The target was a TetR-like C-terminal domain-containing protein from Actinomycetes: MALPDTGDLESDLRAVLRGTVAALTEPATDRLQRAITAEIQTDLVVADELVYRLLRPQLDATAARITAGVQAGQAGESVNPQLAAELLFGPVFHRWLLRTGPLDDEFADGVLAMVLAGLRPR

The starting design was a 66-residue minibinder: MKEAYDFFVKRIYNFLKDSPDVVLKLSSPGYRLMLEFVENNEDELSDEAKAELKEIVKKLKEKRKK

Here is the predicted structure of the unmutated complex.
Amino acid sequence: MALPDTGDLESDLRAVLRGTVAALTEPATDRLQRAITAEIQTDLVVADELVYRLLRPQLDATAARITAGVQAGQAGESVNPQLAAELLFGPVFHRWLLRTGPLDDEFADGVLAMVLAGLRPR
Amino acid sequence: MKEAYDFFVKRIYNFLKDSPDVVLKLSSPGYRLMLEFVENNEDELSDEAKAELKEIVKKLKEKRKK
């Protein structure tokens, strides 16, 4: 499972982040994701497999896209792709989980802008 | 938007396929929501995956009743 690579890292990351916001605001996905999150918090044996099978693949696919961007000169060579992927999704899951504000494209774009500033080559 | 949703549907399908023993250990709400979700979204899967999903779900429901 791989993210699209259009050659434009910013556009590719915007698409996945906005898509995640759209998915998490869809009622069926929202309910299932909250149930998965509750399982992760309450049973460590089940949690490892849920994280590995359901959460890790999106992080890994996004990190792989960022790695390709580094190789193409679209991001700095010192970038940690796994950390960058977590920084993209972390604020989205935090706002979704704790309901601290509107979860929408404006928020996703703001998160992306801050992360991209850290990815740029010098 | 559709791509991230399709990616999530495929992840749920792969979880049911690869980790059925863990699926059987989920709480009742988690188990029911997961099966409902994938069954209601099977059109996002290939024809081969849809056919396989039917068999996977059948086996899960049989084991869960015990």
């Amino acid at each position: 499972m791989a993210l699209p690579d259009t050659g434009d890292l910013e556009s590719d990351l915007r698409a996945v982040l906005r898509g995640t916001v759209a998915a998490l605001t869809e009622p069926a996905t929202d309910r299932l994701q909250r149930a998965i999150t509750a399982e992760i918090q309450t049973d460590l044996v089940v949690a490892d497999e849920l994280v590995y099978r359901l959460l890790r693949p999106q992080l890994d696919a996004t990190a792989a896209r960022i790695t390709a961007g580094v190789q193409a000169g679209q991001a700095g060579e010192s970038v940690n792709p796994q950390l960058a992927a977590e920084l993209l999704f972390g604020p989205v899951f935090h706002r979704w989980l704790l309901r601290t504000g509107p979860l929408d494209d404006e928020f996703a774009d703001g998160v992306l802008a801050m992360v991209l500033a850290g990815l740029r080559p010098r | 938007m559709k791509e991230a949703y399709d990616f999530f549907v495929k992840r749920i399908y792969n979880f049911l396929k690869d980790s059925p023993d863990v699926v059987l250990k989920l709480s009742s709400p988690g188990y029911r929501l997961m099966l409902e979700f994938v069954e209601n979204n099977e059109d996002e899967l290939s024809d081969e995956a849809k056919a396989e999903l039917k068999e996977i779900v059948k086996k899960l429901k049989e084991k869960r009743k015990k």

The site was mostly helical. Target Leu32, Ile36, Leu50 and Leu54 offered a hydrophobic surface, flanked by charged Glu39, Glu49 and Arg53. Nothing was tested in a lab, so every structure and outcome here is a computed prediction.

## Candidate 1

R11K, I12M and S27R left predicted affinity about where it was. Binder Lys11 kept arginine's hydrogen bond to the backbone of target Leu54, while Met12 extended to target Ile36. Binder Arg27 kept its backbone hydrogen bond to target Glu39, but its side chain bonded to target Thr42 instead. The starting design stayed.

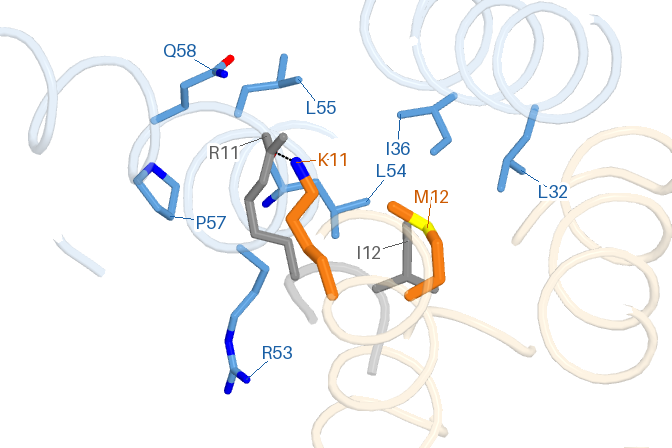
R11K and I12M near target Leu32, Ile36 and Leu54, with old side chains gray, new ones orange and target residues blue. In every panel, a dashed line is a polar contact in that particular model; only those that persist from model to model count as bonds in the text.

## Candidate 2

Consider F7Y, F8A and L26Q: modelled affinity fell sharply, and no reliable pose emerged. Binder Phe8 had rested on target Thr29 and Leu32, Phe7 on target Pro57 and its neighbors, and Leu26 on target Glu39 and Leu50. Losing hydrophobic bulk plausibly hurt, though no single edit could be blamed.

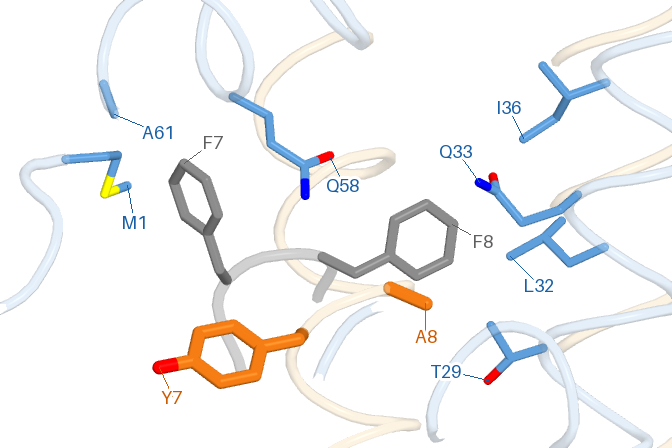
F8A and F7Y near target Thr29, Leu32 and Gln58.

## Candidate 3

With F7M and G30N applied, predicted binding barely moved. Binder Met7 held target Met1 but let go of Pro57 and Gln58. In the binder's third helix, Asn30 touched target Ala35 and hydrogen-bonded to Glu39, both of which glycine had only grazed.

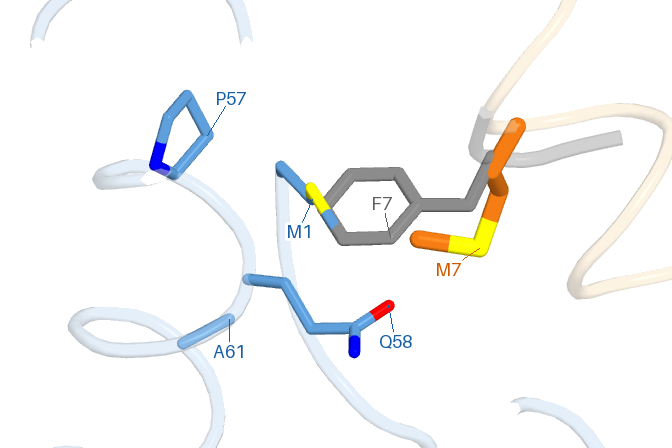
F7M near target Met1, Pro57 and Gln58.

## Candidate 4

K10Y roughly matched the best design so far in computed binding. Neither lysine nor tyrosine at this spot on the binder's first helix made lasting contact with the target.

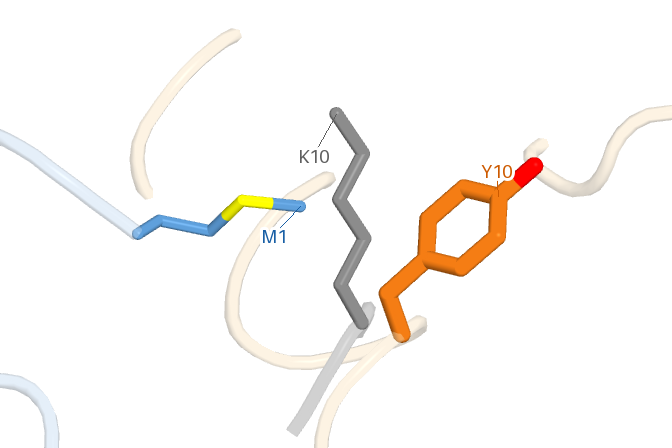
K10Y near target Met1.

## Candidate 5

Once K10A and M34K were in place, the binder was predicted to hold far more loosely, without a dependable pose. Binder Lys10 had no stable contact to lose, whereas Met34 had leaned on target Leu32 and Ile36. A charge in that greasy spot was the likelier culprit, though it was not tested alone.

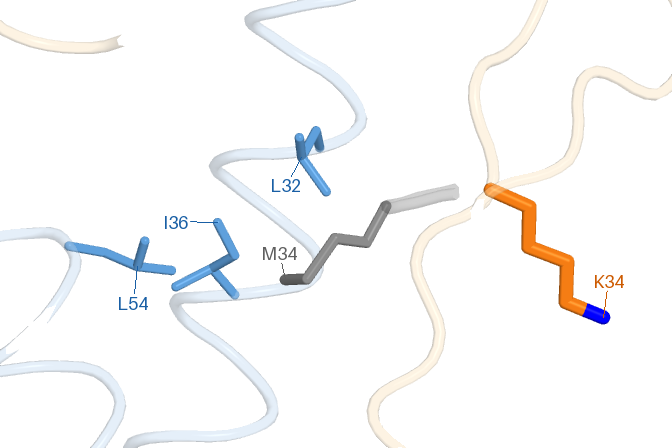
M34K laid onto the earlier design's pose, near target Leu32, Ile36 and Leu54.

## Candidate 6

Given K2N and R11N, the model expected improved binding, and this became the best design so far. Binder Lys2 had been uninvolved, but Asn2 hydrogen-bonded to the backbone of target Gly19, which has no side chain to shield it. Binder Asn11 gave up target Met1 and Leu54, keeping Pro57. Binder Ala4 and Tyr5 also gained target Thr20 and Ala23, respectively, so the pair may have seated this end of the helix better.

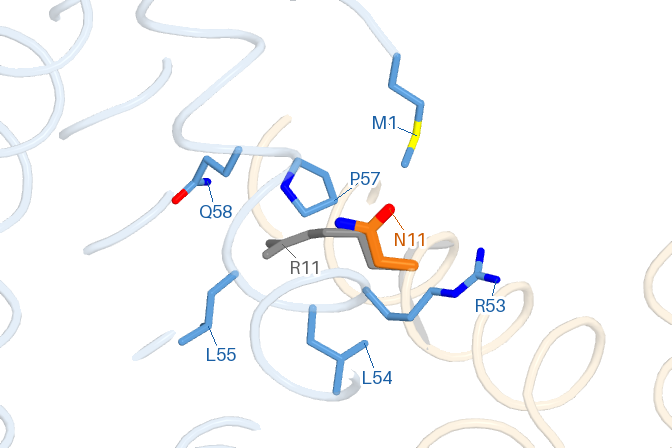
R11N near target Met1, Leu54 and Pro57.

## Candidate 7

G30L raised predicted affinity and was carried forward. Where binder Gly30 had hardly reached the target, leucine lay against Ala35, Ile36 and Glu39. Filling that gap with a helix-friendly side chain apparently outweighed the loss of binder Ile12's and Met34's contacts with target Leu32.

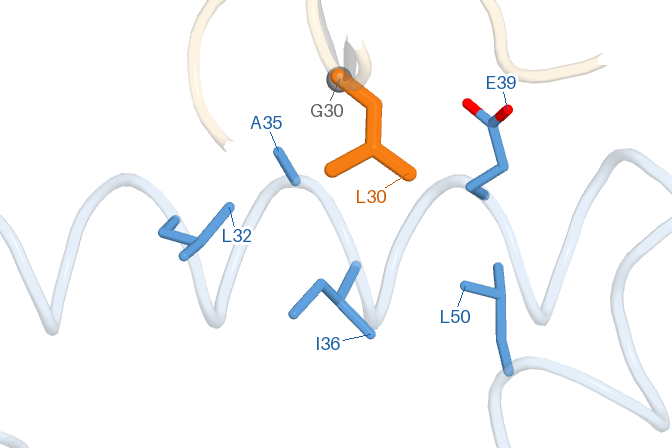
G30L near target Ala35, Ile36 and Glu39.

## Candidate 8

Next came M34Y and F37S, which cut modelled affinity severely and left the pose uncertain. Binder Met34 had touched target Ile36, and Phe37 had covered target Ala28, Thr29 and Leu32. Serine was probably too small to replace that ring, and tyrosine may have crowded its neighbors.

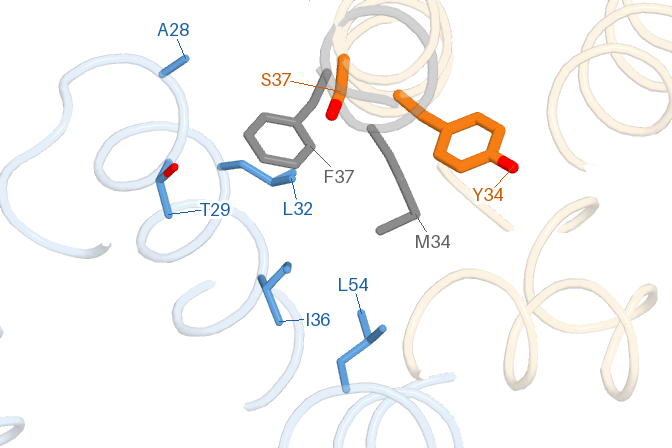
F37S and M34Y laid onto the earlier design's pose, near target Ala28, Leu32 and Ile36.

## Candidate 9

When K10Y was applied to the updated design, predicted binding held steady. Binder Lys10 now touched target Met1, and tyrosine simply did the same.

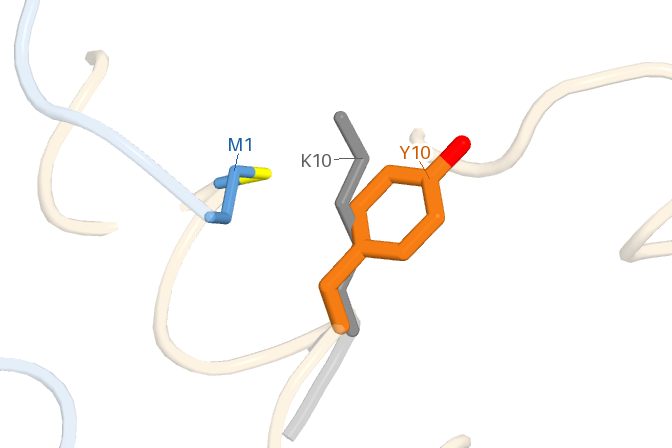
K10Y beside target Met1.

## Candidate 10

N14D came out about level with the best design so far in computed binding. Binder Asn14 had only brushed target Met1, and aspartate found no steady partner, so little seemed to be at stake.

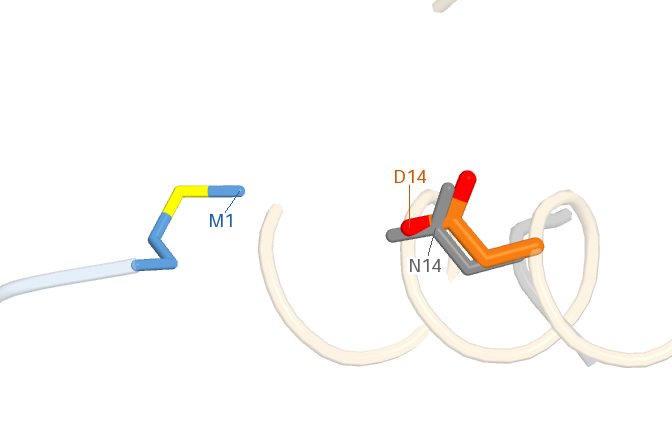
N14D near target Met1.

## Candidate 11

With A4Q and L30H, the binder was expected to bind much as before. Binder Gln4 added target Val16 to alanine's contacts with Gly19 and Thr20. Binder His30 lost target Ile36 but hydrogen-bonded to Glu39, perhaps trading packing for polar contact. Neither edit was kept.

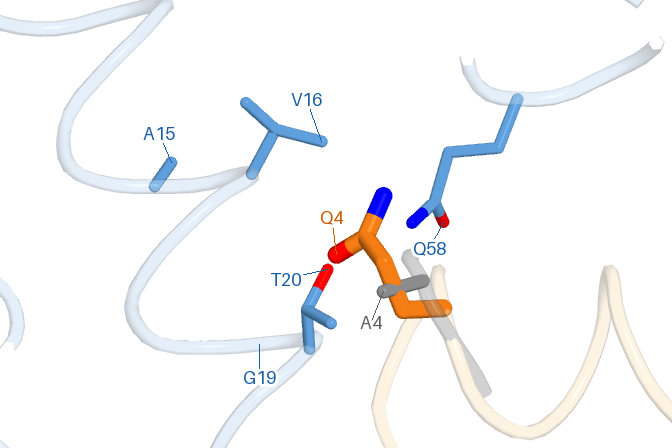
A4Q near target Val16, Gly19 and Thr20.

## Candidate 12

Given N2T, I12Y and L26H, the model expected much weaker binding. Binder Thr2 lost the hydrogen bond to target Gly19, and His26 left target Leu50 while bonding to Asp43. Binder Tyr12 moved from target Leu54 to Leu32, Gln33 and Ile36, as binder Phe8 lost Leu32 and Ile36. The larger ring may have displaced Phe8, and new hydrogen bonds did not rescue the combination.

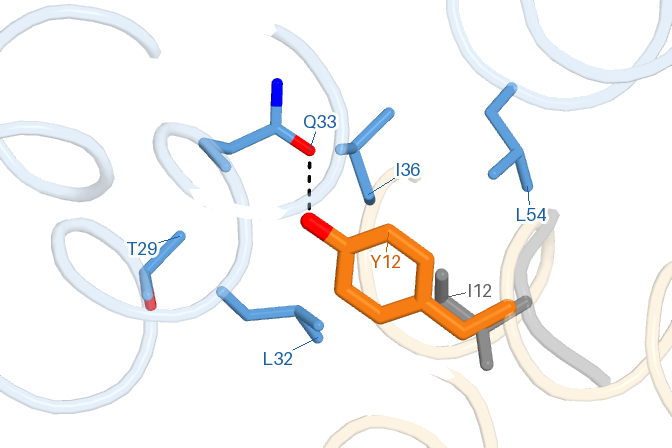
I12Y near target Leu32, Gln33, Ile36 and Leu54.

## Candidate 13

F15Q and M34W greatly weakened predicted affinity, with no convincing pose. Binder Phe15 had spanned target Leu50, Arg53 and Leu54, a surface that polar glutamine would probably cover poorly. Tryptophan may also have been too bulky for binder Met34's place beside target Ile36.

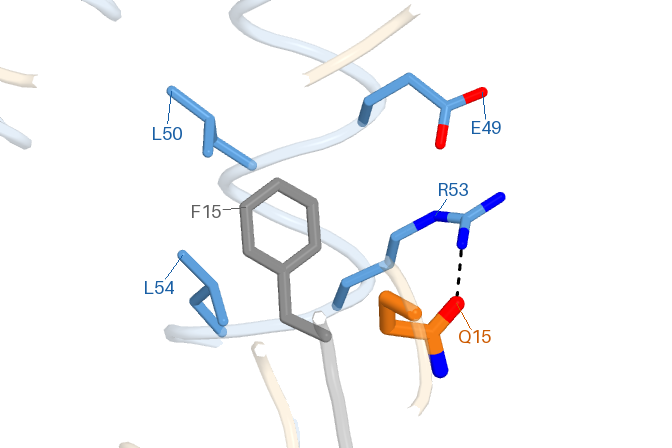
F15Q near target Leu50, Arg53 and Leu54.

## Candidate 14

Consider F8D: modelled affinity dropped. Binder Phe8 had nestled against target Thr29, Leu32 and Ile36, while aspartate merely skimmed target Met1. Binder Phe7 moved onto the vacated patch, and Asn2 lost target Gly19. The helix apparently shifted to put a ring, rather than a charge, on that nonpolar surface.

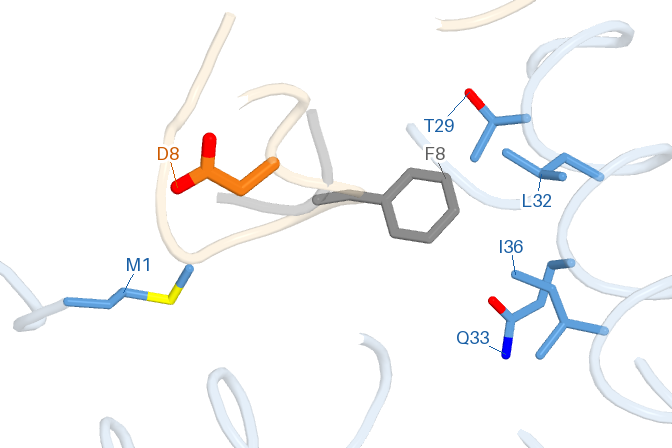
F8D near target Thr29, Leu32 and Ile36.

## Candidate 15

When S19T and F37L were applied, predicted binding weakened. Binder Ser19, in a loop, had hydrogen-bonded to target Glu49 and Arg53, which threonine scarcely reached. Binder Leu37 kept target Leu32 but lost Ala28 and Thr29. Both edits were chemically conservative, suggesting that shape mattered at one or both positions.

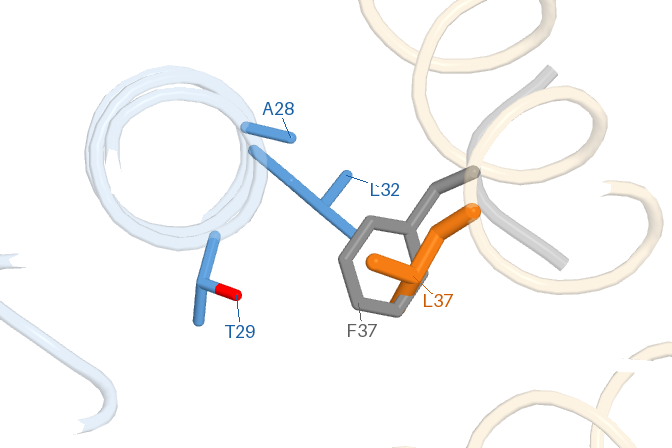
F37L near target Ala28, Thr29 and Leu32.

## Candidate 16

F7S roughly tied the best design so far in computed binding. Binder Phe7 had contacted target Met1, Pro57, Gln58 and Ala61, and serine gave up nearly all of that. The contacts did not explain why this cost so little.

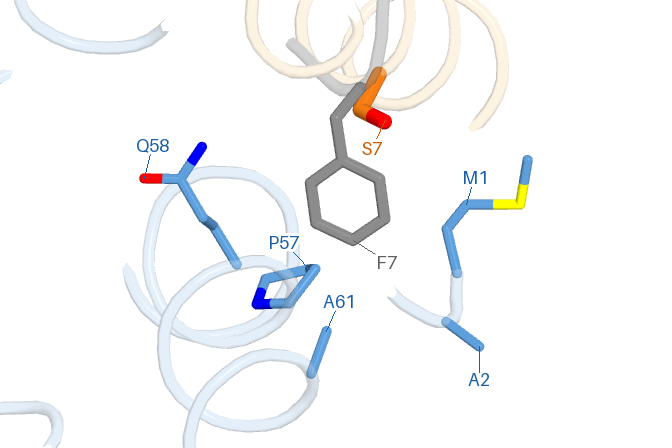
F7S near target Met1, Pro57, Gln58 and Ala61.

## Candidate 17

Once E3P, A4V and Y5I were introduced, the binder was predicted to bind more tightly, and all three were kept. Binder Pro3 lost glutamate's contact with target Pro4. Binder Val4 still met target Gly19 and Thr20, Ile5 still met target Ala23, and Leu30 gained target Leu50. Such modest changes hardly explained the gain, though proline may have steadied the start of the helix.

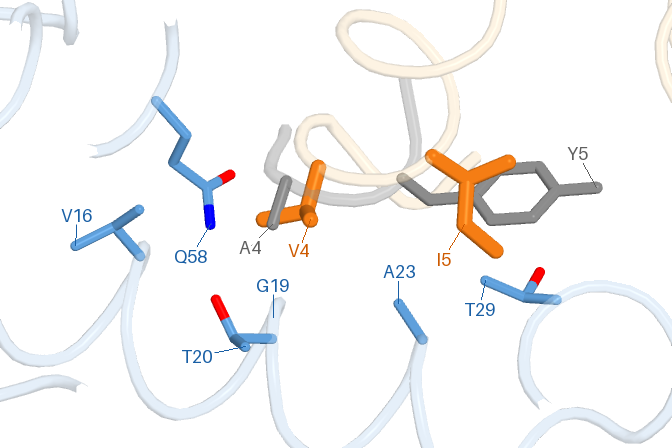
A4V and Y5I near target Gly19, Thr20 and Ala23.

## Candidate 18

Given N11G, S27M and M34Q, the model expected far poorer binding and found no trustworthy pose. Binder Asn11 had touched target Pro57, and glycine can loosen a helix. Methionine could not replace binder Ser27's side-chain hydrogen bond to target Glu39. Binder Met34 had only faint target contact by then, so any role it played may have been within the binder's own fold.

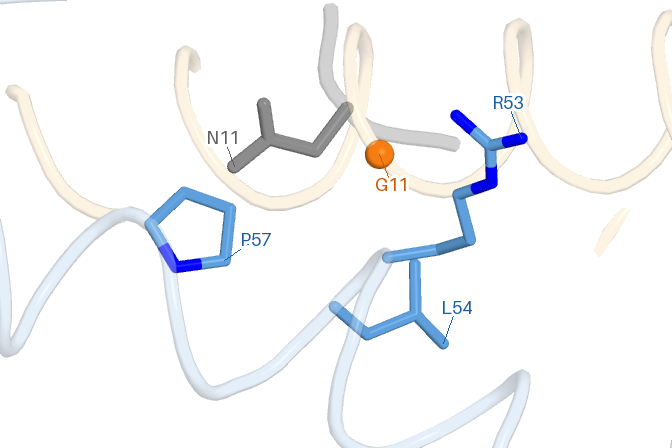
N11G near target Arg53, Leu54 and Pro57.

## The resulting design

Candidate 17 was the overall best, carrying K2N, E3P, A4V, Y5I, R11N and G30L. It was predicted to bind far better than the start, with a confidently modelled interface.

Its sequence was: MNPVIDFFVKNIYNFLKDSPDVVLKLSSPLYRLMLEFVENNEDELSDEAKAELKEIVKKLKEKRKK

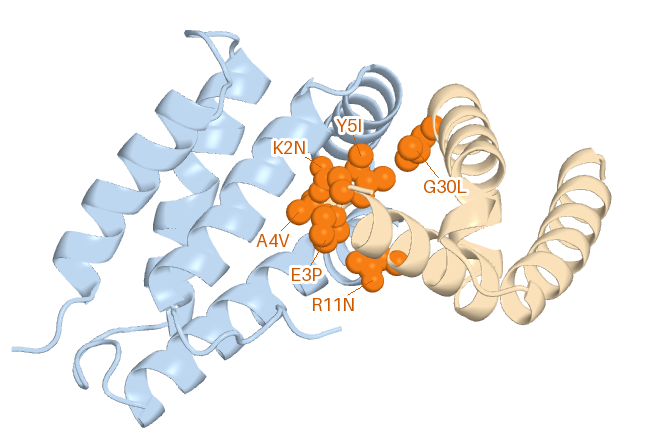
The whole final complex, with the target pale blue, the binder pale orange and side chains that differ from the start as orange spheres.

## What the target wanted

The predictions favored a hydrophobic center. The clearest single-edit evidence supported binder Phe8 over target Thr29, Leu32 and Ile36, and leucine rather than glycine at binder position 30, beside target Ala35 and Ile36. Grouped edits also argued for keeping binder Phe15 and Leu26 around target Leu50, and Phe37 on target Ala28, Thr29 and Leu32.

At the edges, the favored design used small polar side chains: binder Asn2 bonded to target Gly19, Ser19 to target Glu49 and Arg53, and Ser27 to target Glu39. Binder Asp18 formed a salt bridge with target Arg53, while nonpolar Val4 and Ile5 lay along the target's Gly19 to Ala23 stretch. Binder positions 7, 10 and 14 tolerated the substitutions tested alone there.

The predictions discouraged a negative charge at binder position 8 and smaller side chains in place of Phe15 or Phe37. They also argued for leaving binder Met34 alone, since every candidate that replaced it fared far worse, although always alongside other edits.